# Mutations in a nanobody designed against a Dactylosporangium STAS domain

The surface covered by the nanobody consisted of two helical stretches and a short loop on a STAS domain-containing protein from Dactylosporangium. Aliphatic side chains lay there alongside serine, threonine, histidine and arginine. All structures and outcomes below were computed from models of the interface, and none was measured.

Target sequence: MGSDLTADREVTRGGPGPVRVTVRLRGLVDLGTQPILERALDEALAVRDVGEIEVDLSGLTLLDSTGIATILHAYRRGATRHIRVRAHGSTGMVHRVLDITGVLAVLTAED

Starting nanobody sequence: EVQLVESGGGLVQAGGSLRLSCVASGINIDGKILAWYRQPPGNERDWVATIVGDLTLYADSVKGRFTVSRDNAKNTLYLQMNSLEPEDTATYYCWDINSDIWGQGTLVTVSS

Predicted structure:
Amino acid sequence: MGSDLTADREVTRGGPGPVRVTVRLRGLVDLGTQPILERALDEALAVRDVGEIEVDLSGLTLLDSTGIATILHAYRRGATRHIRVRAHGSTGMVHRVLDITGVLAVLTAED
Amino acid sequence: EVQLVESGGGLVQAGGSLRLSCVASGINIDGKILAWYRQPPGNERDWVATIVGDLTLYADSVKGRFTVSRDNAKNTLYLQMNSLEPEDTATYYCWDINSDIWGQGTLVTVSS
């Protein structure tokens, strides 16, 4: 009803692993909604003691070049602080775009 | 009509360098997602590098040796290849995701 993109954050603490933040995206990412995505990733990176950020793409129907760049900027910023930024759950055209651009390989890499 | 034309391939000895060019026409490459792929003899095309806005991504096998860049004024994508190895021998293609258009390729042969 409001924005064409929603981003929901879940913080997981207390386990044996690092603090993990999951950012669940629903809708579409384009020039108009990019600020919503950017804010969500900035907030995830700002979570105290965060070591992993998982971006759940399963609810996305569109991810354009501005959205891909936004996620990759978060990936790079995380890497300088030893925060692993990954993505999962892409389907359909979003998955194809991430796959054929090589972005999927970067964002799904295992240790 | 969208066209991508690669050039700069050739024969080079291991340890050498080459710069490939991909000149685009019929599209403006500014802001587009563009990639380099390569097809080694007898094999499938493999992803090499992608440029998204001001960001660059590389396959592990070329990271640190290859640099992708673009010159928007010349509507041209570049691939600087340093420290070349025989395993880099392939036909190199540039590719535009939006048009799904590939260039004709330029052959790079790295001899030992």
């Amino acid at each position: 009803m409001g924005s064409d993109l929603t981003a929901d954050r879940e913080v997981t603490r207390g386990g044996p692993g690092p603090v993990r933040v999951t950012v669940r995206l629903r809708g579409l990412v384009d020039l108009g909604t990019q600020p919503i995505l950017e804010r969500a990733l900035d907030e995830a990176l700002a979570v105290r003691d965060v070591g992993e950020i998982e971006v759940d793409l399963s609810g996305l129907t569109l991810l354009d070049s501005t959205g891909i760049a936004t996620i990759l900027h978060a990936y790079r910023r995380g890497a300088t602080r030893h925060i692993r930024v990954r993505a999962h759950g892409s389907t359909g055209m979003v998955h194809r775009v991430l796959d054929i651009t090589g972005v999927l390989a970067v964002l799904t890499a295992e240790d | 009509e969208v066209q991508l034309v690669e050039s700069g391939g050739g024969l080079v000895q291991a340890g050498g360098s080459l710069r490939l060019s991909c000149v685009a026409s019929g599209i403006n490459i500014d802001g587009k997602i563009l990639a380099w792929y390569r097809q080694p003899p007898g094999n499938e095309r493999d992803w090499v590098a992608t440029i998204v806005g001001d960001l660059t991504l590389y396959a592990d096998s070329v990271k640190g040796r290859f640099t992708v860049s673009r010159d928007n004024a010349k509507n041209t994508l570049y691939l600087q290849m340093n420290s070349l190895e025989p395993e880099d021998t392939a036909t190199y293609y540039c590719w535009d995701i939006n048009s799904d258009i590939w260039g004709q390729g330029t052959l790079v042969t790295v001899s030992s």

Numbering is sequential along each chain, with no antibody scheme applied. Initially, the binder's framework residue Y37 hydrogen-bonded to the backbone of target I100, and its W47 and T50 to that of target T101. Hydrophobic residues from all three CDRs surrounded these bonds. Each mutant was made from, and compared with, the best design so far.

## V to A at position 52

For binding to the target, V to A at position 52 was predicted to be harmful. This CDR2 valine had rested against target I68 and A69, and the mutant could not be placed reliably. Alanine, two carbons smaller, probably left that nonpolar patch underfilled.

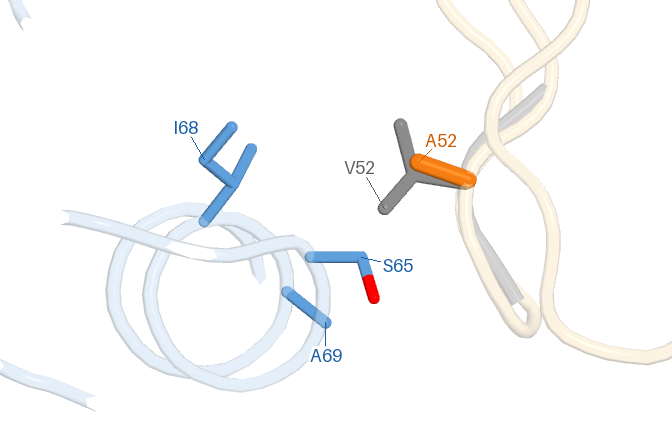
V to A at position 52, overlaid on the earlier pose near target S65, I68 and A69, with the old side chain gray, the new orange and target residues blue. In every panel, a dashed line is a polar contact in that particular model; the text goes by what most predictions agree on, which may be fewer bonds.

## L to T at position 57 and D to K at position 100

Here L to T at position 57 and D to K at position 100 were examined together. They diminished predicted binding. Binder L57, in CDR2, had lain against target V103 and V106, while D100, in CDR3, had no stable partner. The new pose was uncertain. A shorter, more polar residue at 57 plausibly covered the valines poorly, although the lysine may have contributed.

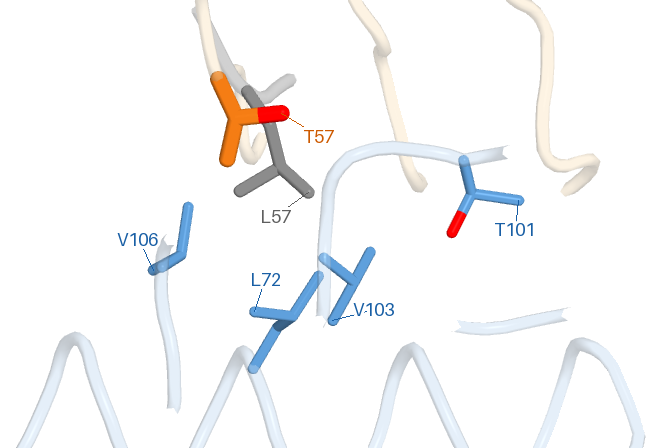
L to T at position 57, with target L72, T101, V103 and V106.

## D to Y at position 54

With D to Y at position 54, the modelled complex was probably looser than the best design so far. The CDR2 aspartate had only grazed target H73, and the mutant had no dependable pose. So marginal a contact explained little, but an acid may suit the neighborhood of target H73 and R76 better than a bulky ring.

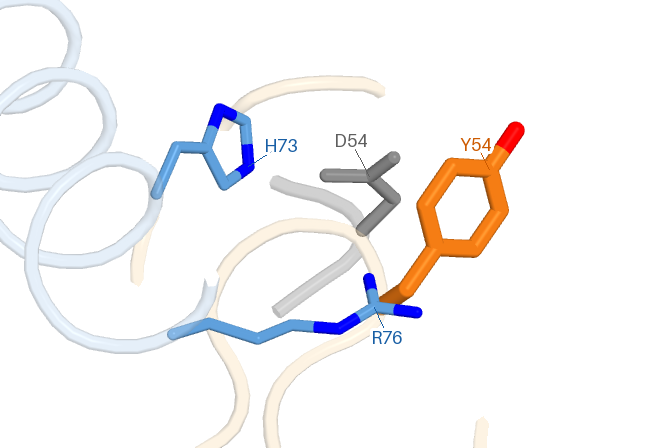
D to Y at position 54, with target H73 and R76.

## G to F at position 31 and L to S at position 57

Per the model, G to F at position 31 with L to S at position 57 probably impaired recognition of the target. Binder G31, in CDR1, had brushed target S65, and L57 had covered target V103 and V106. No convincing arrangement emerged. Serine offers little nonpolar surface, and phenylalanine might have crowded the loop, but their effects could not be separated.

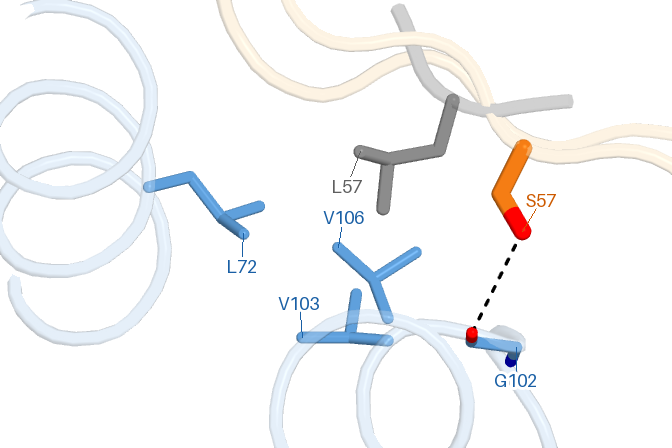
L to S at position 57, with target L72, G102, V103 and V106.

## D to A at position 100

For predicted binding, D to A at position 100 was beneficial, and it was carried forward. Neither residue touched the target consistently, so the contacts did not explain the gain. Removing an acid may have altered CDR3 or the local electrostatics. The earlier lysine also removed it, but added a positive charge and came with a second mutation.

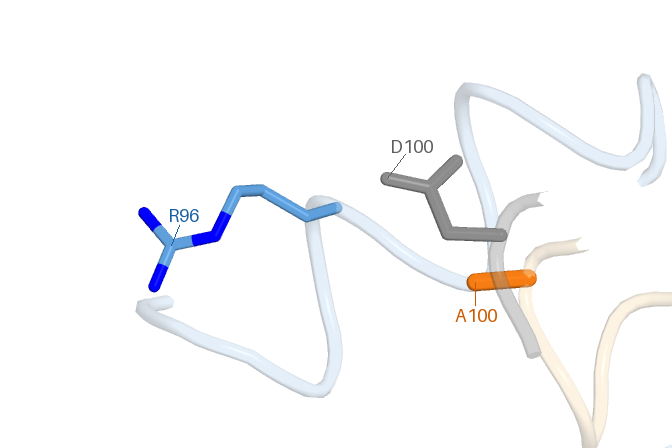
D to A at position 100, with target R96.

## T to D at position 50

The next mutant carried T to D at position 50. Computed binding was greatly diminished by it. The CDR2 threonine had hydrogen-bonded to the backbone of target T101, whereas the mutant found no reliable placement. Aspartate probably could not reproduce the hydroxyl's bond, and its charge would be costly to bury.

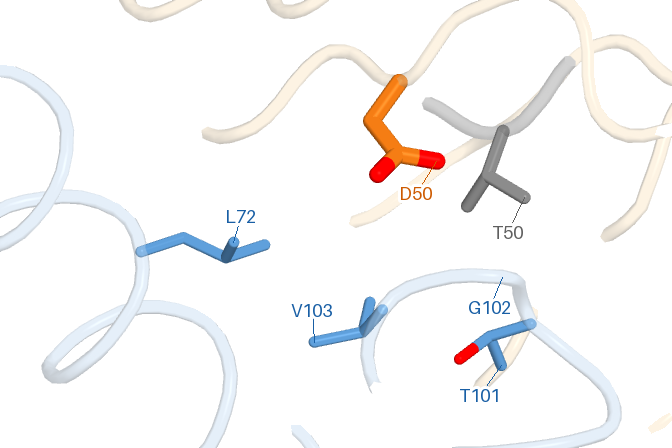
T to D at position 50, with target L72, T101, G102 and V103.

## L to D at position 55 and L to R at position 57

Combining L to D at position 55 with L to R at position 57 gave a predicted complex far looser than the best design so far. In CDR2, L55 had contacted target L72 and H73, and L57 target L72, V103 and V106. The binding mode became unclear. Charges probably suited this largely nonpolar patch badly, though neither mutation could be blamed alone.

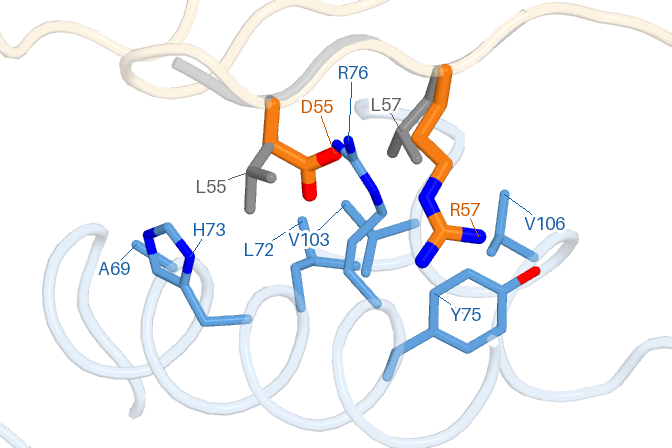
L to D at position 55 and L to R at position 57, overlaid on the earlier pose near target L72, H73, V103 and V106.

## T to I at position 50

According to the model, T to I at position 50 severely impaired recognition and left the pose unresolved. Isoleucine is branched like threonine but lacks the hydroxyl for bonding to the backbone of target T101. Together with the aspartate result, this suggested a need for a small, neutral hydrogen-bond donor.

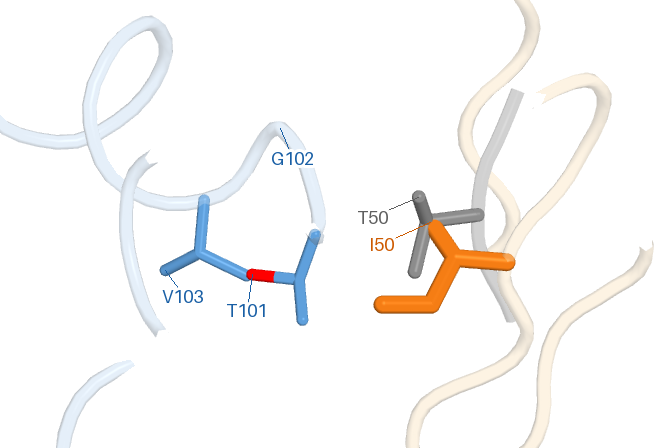
T to I at position 50, with target T101, G102 and V103.

## V to T at position 52

For binding, V to T at position 52 was computed to be harmful. The valine had by then settled against target A69 and L72, and the mutant could not be positioned with assurance. Threonine nearly matches valine in shape, so this result and the alanine both pointed to a need for nonpolar bulk.

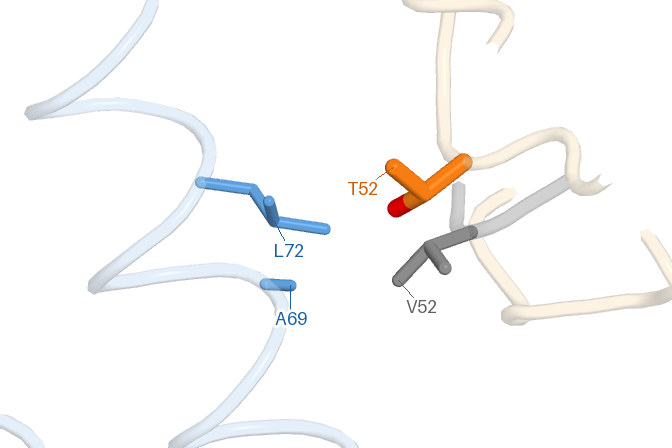
V to T at position 52, with target A69 and L72.

## I to T at position 33 and D to N at position 54

Here I to T at position 33 was examined with D to N at position 54. The pair diminished predicted binding, and no trustworthy pose resulted. Binder I33, in CDR1, had nestled against target S65, I68 and T101, while D54 had skimmed target H73. Lost hydrophobic surface, lost charge or both may have been responsible.

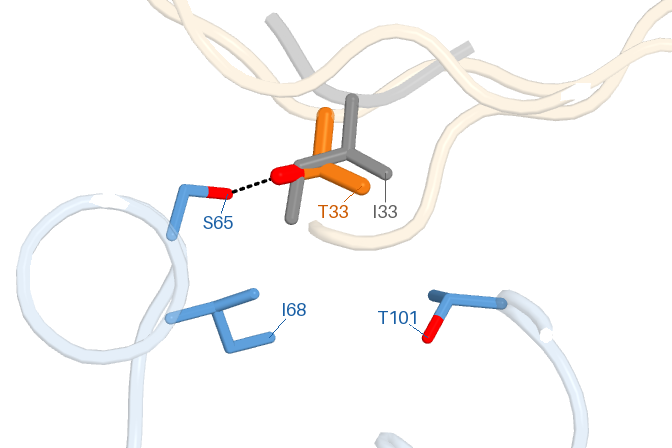
I to T at position 33, with target S65, I68 and T101.

## L to R at position 55

With L to R at position 55, modelled binding was far looser than in the best design so far. The leucine had leaned on target L72 and H73, and the mutant's placement was uncertain. Arginine probably brought charge onto a nonpolar contact, and may also have been repelled by target R76.

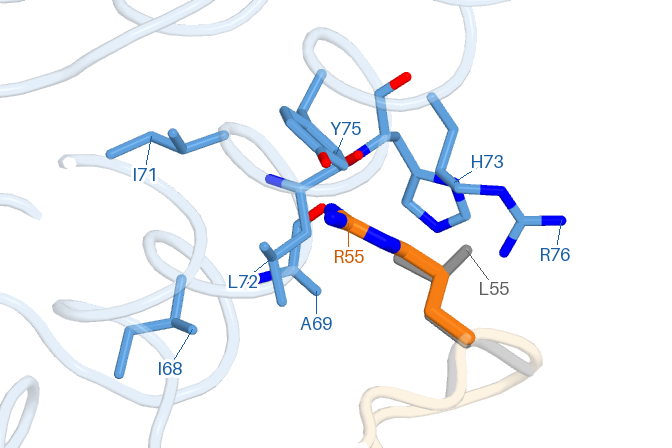
L to R at position 55, overlaid on the earlier pose near target L72, H73 and R76.

## G to E at position 53

Per the model, G to E at position 53 probably enhanced recognition, and it was retained. The CDR2 glycine had made no lasting contact, whereas glutamate reached target A69. Its methylene groups probably covered previously unused surface while the carboxylate remained exposed.

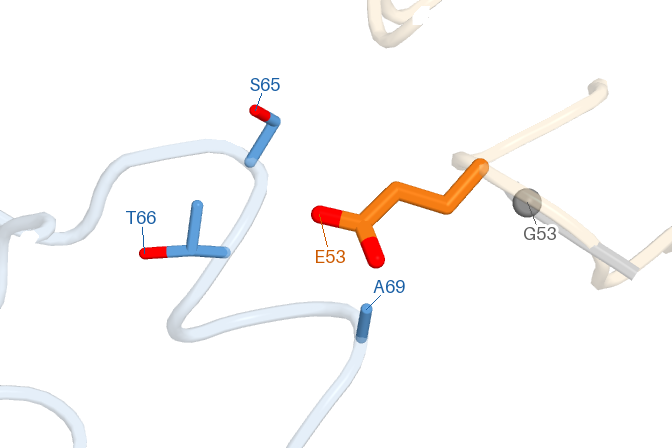
G to E at position 53, with target S65, T66 and A69.

## I to M at position 33 and L to I at position 55

For predicted binding, I to M at position 33 with L to I at position 55 was highly beneficial, and both were kept. Binder I33 had by then touched only target S65 and T101, and the longer, flexible methionine also reached target I68. Isoleucine at 55 preserved the leucine's contacts with target L72 and H73 but lost those with A69 and R76. Both sites stayed hydrophobic and may have fitted more closely, but the credit could not be divided.

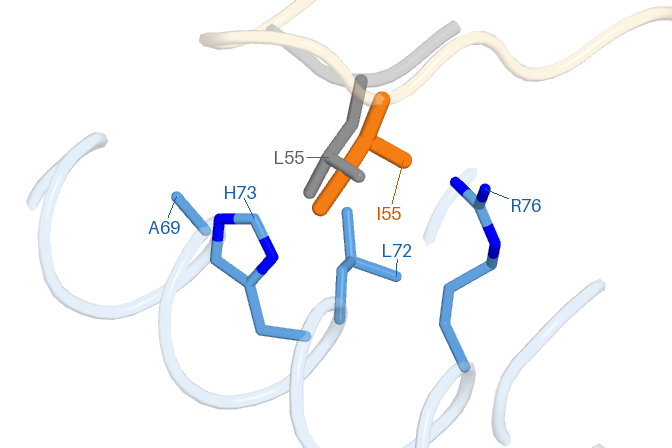
L to I at position 55, with target A69, L72, H73 and R76.

## N to D at position 98

The mutation examined next was N to D at position 98. Computed binding was essentially unaffected, and it was not adopted. The CDR3 asparagine had just reached target S65, whereas aspartate hydrogen-bonded to it. The cost of desolvating a charge may have offset the new bond.

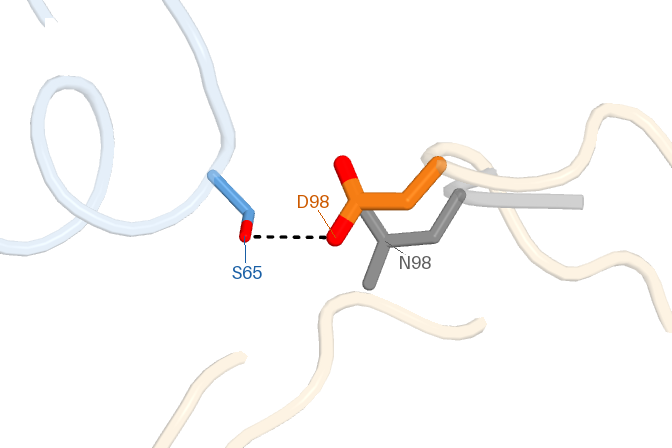
N to D at position 98, with target S65.

## K to H at position 32

With K to H at position 32, the predicted complex was probably tighter, and this mutant became the best design so far. Neither CDR1 residue engaged the target steadily. Elsewhere, binder N98 gained a hydrogen bond to target S65, and binder I97 lost contact with target V97. The benefit was presumably indirect, perhaps through a shift in the loops.

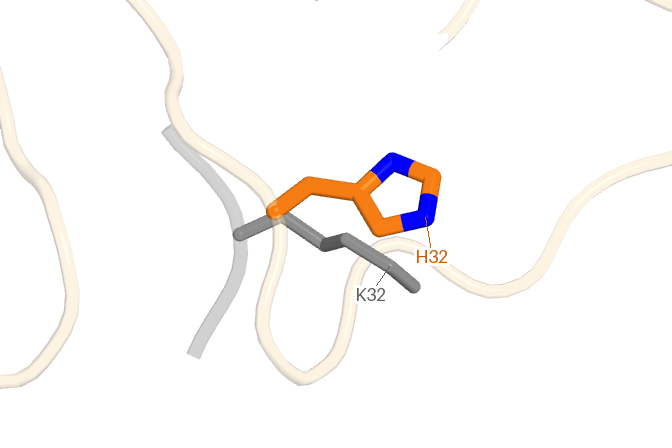
K to H at position 32, with no target residue near enough to be drawn.

## M to L at position 33

In the model, M to L at position 33 probably left recognition intact, and methionine was retained. Leucine kept the contacts with target I68 and T101 but not S65, while binder I97 exchanged target T101 for V97. Either sizeable hydrophobic residue appeared adequate.

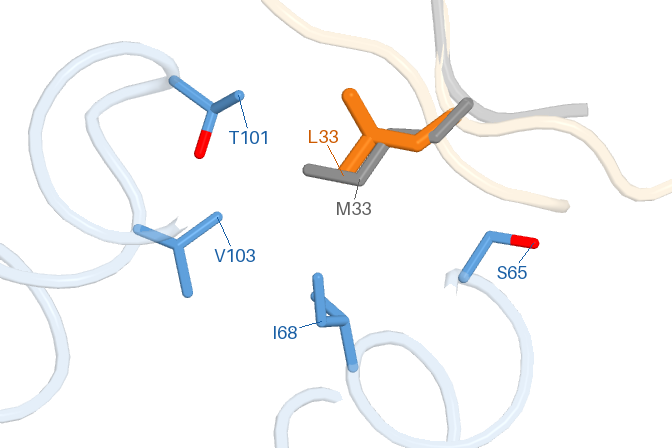
M to L at position 33, with target S65, I68, T101 and V103.

## The final design and the target's preferences

The best design overall carried H32, M33, E53, I55 and A100. It was predicted to bind far better than the starting nanobody, with a confidently modelled interface.

Final sequence: EVQLVESGGGLVQAGGSLRLSCVASGINIDGHMLAWYRQPPGNERDWVATIVEDITLYADSVKGRFTVSRDNAKNTLYLQMNSLEPEDTATYYCWDINSAIWGQGTLVTVSS

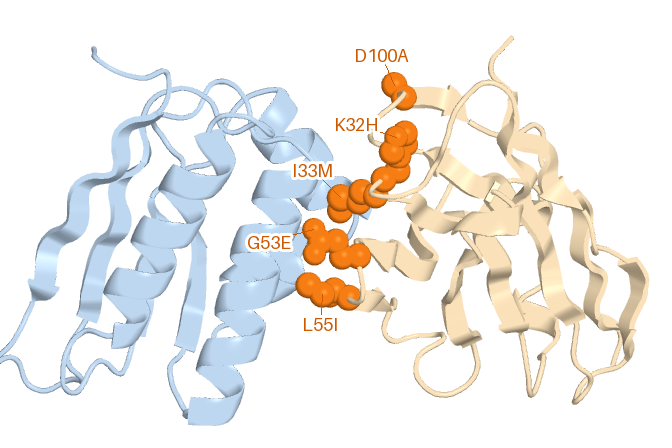
The whole final complex, with the target pale blue, the binder pale orange and side chains that differ from the start as orange spheres.

The predictions favored a binder anchored on the backbone of target I100 and T101 by Y37, W47 and T50, with threonine strongly preferred over aspartate or isoleucine at 50. Binder W95 and I97 covered the same target residues, although they, like Y37 and W47, were never varied. Around this anchor, the models favored hydrophobic side chains: methionine or leucine at 33 against target I68 and T101, valine at 52 against A69, isoleucine at 55 against L72 and H73, and leucine at 57 against V103 and V106.

Polar residues suited the margins, where binder E53 finally hydrogen-bonded to target H73, binder D54 formed a salt bridge with target R76, and binder N98 bonded to target S65. Histidine at 32 and alanine at 100 were favored without direct contact. The predictions argued against shrinking the hydrophobic residues or making them polar, against replacing D54, and especially against charge at binder positions 50 and 55, although the evidence at 57, and part of that at 33 and 54, came from paired mutations.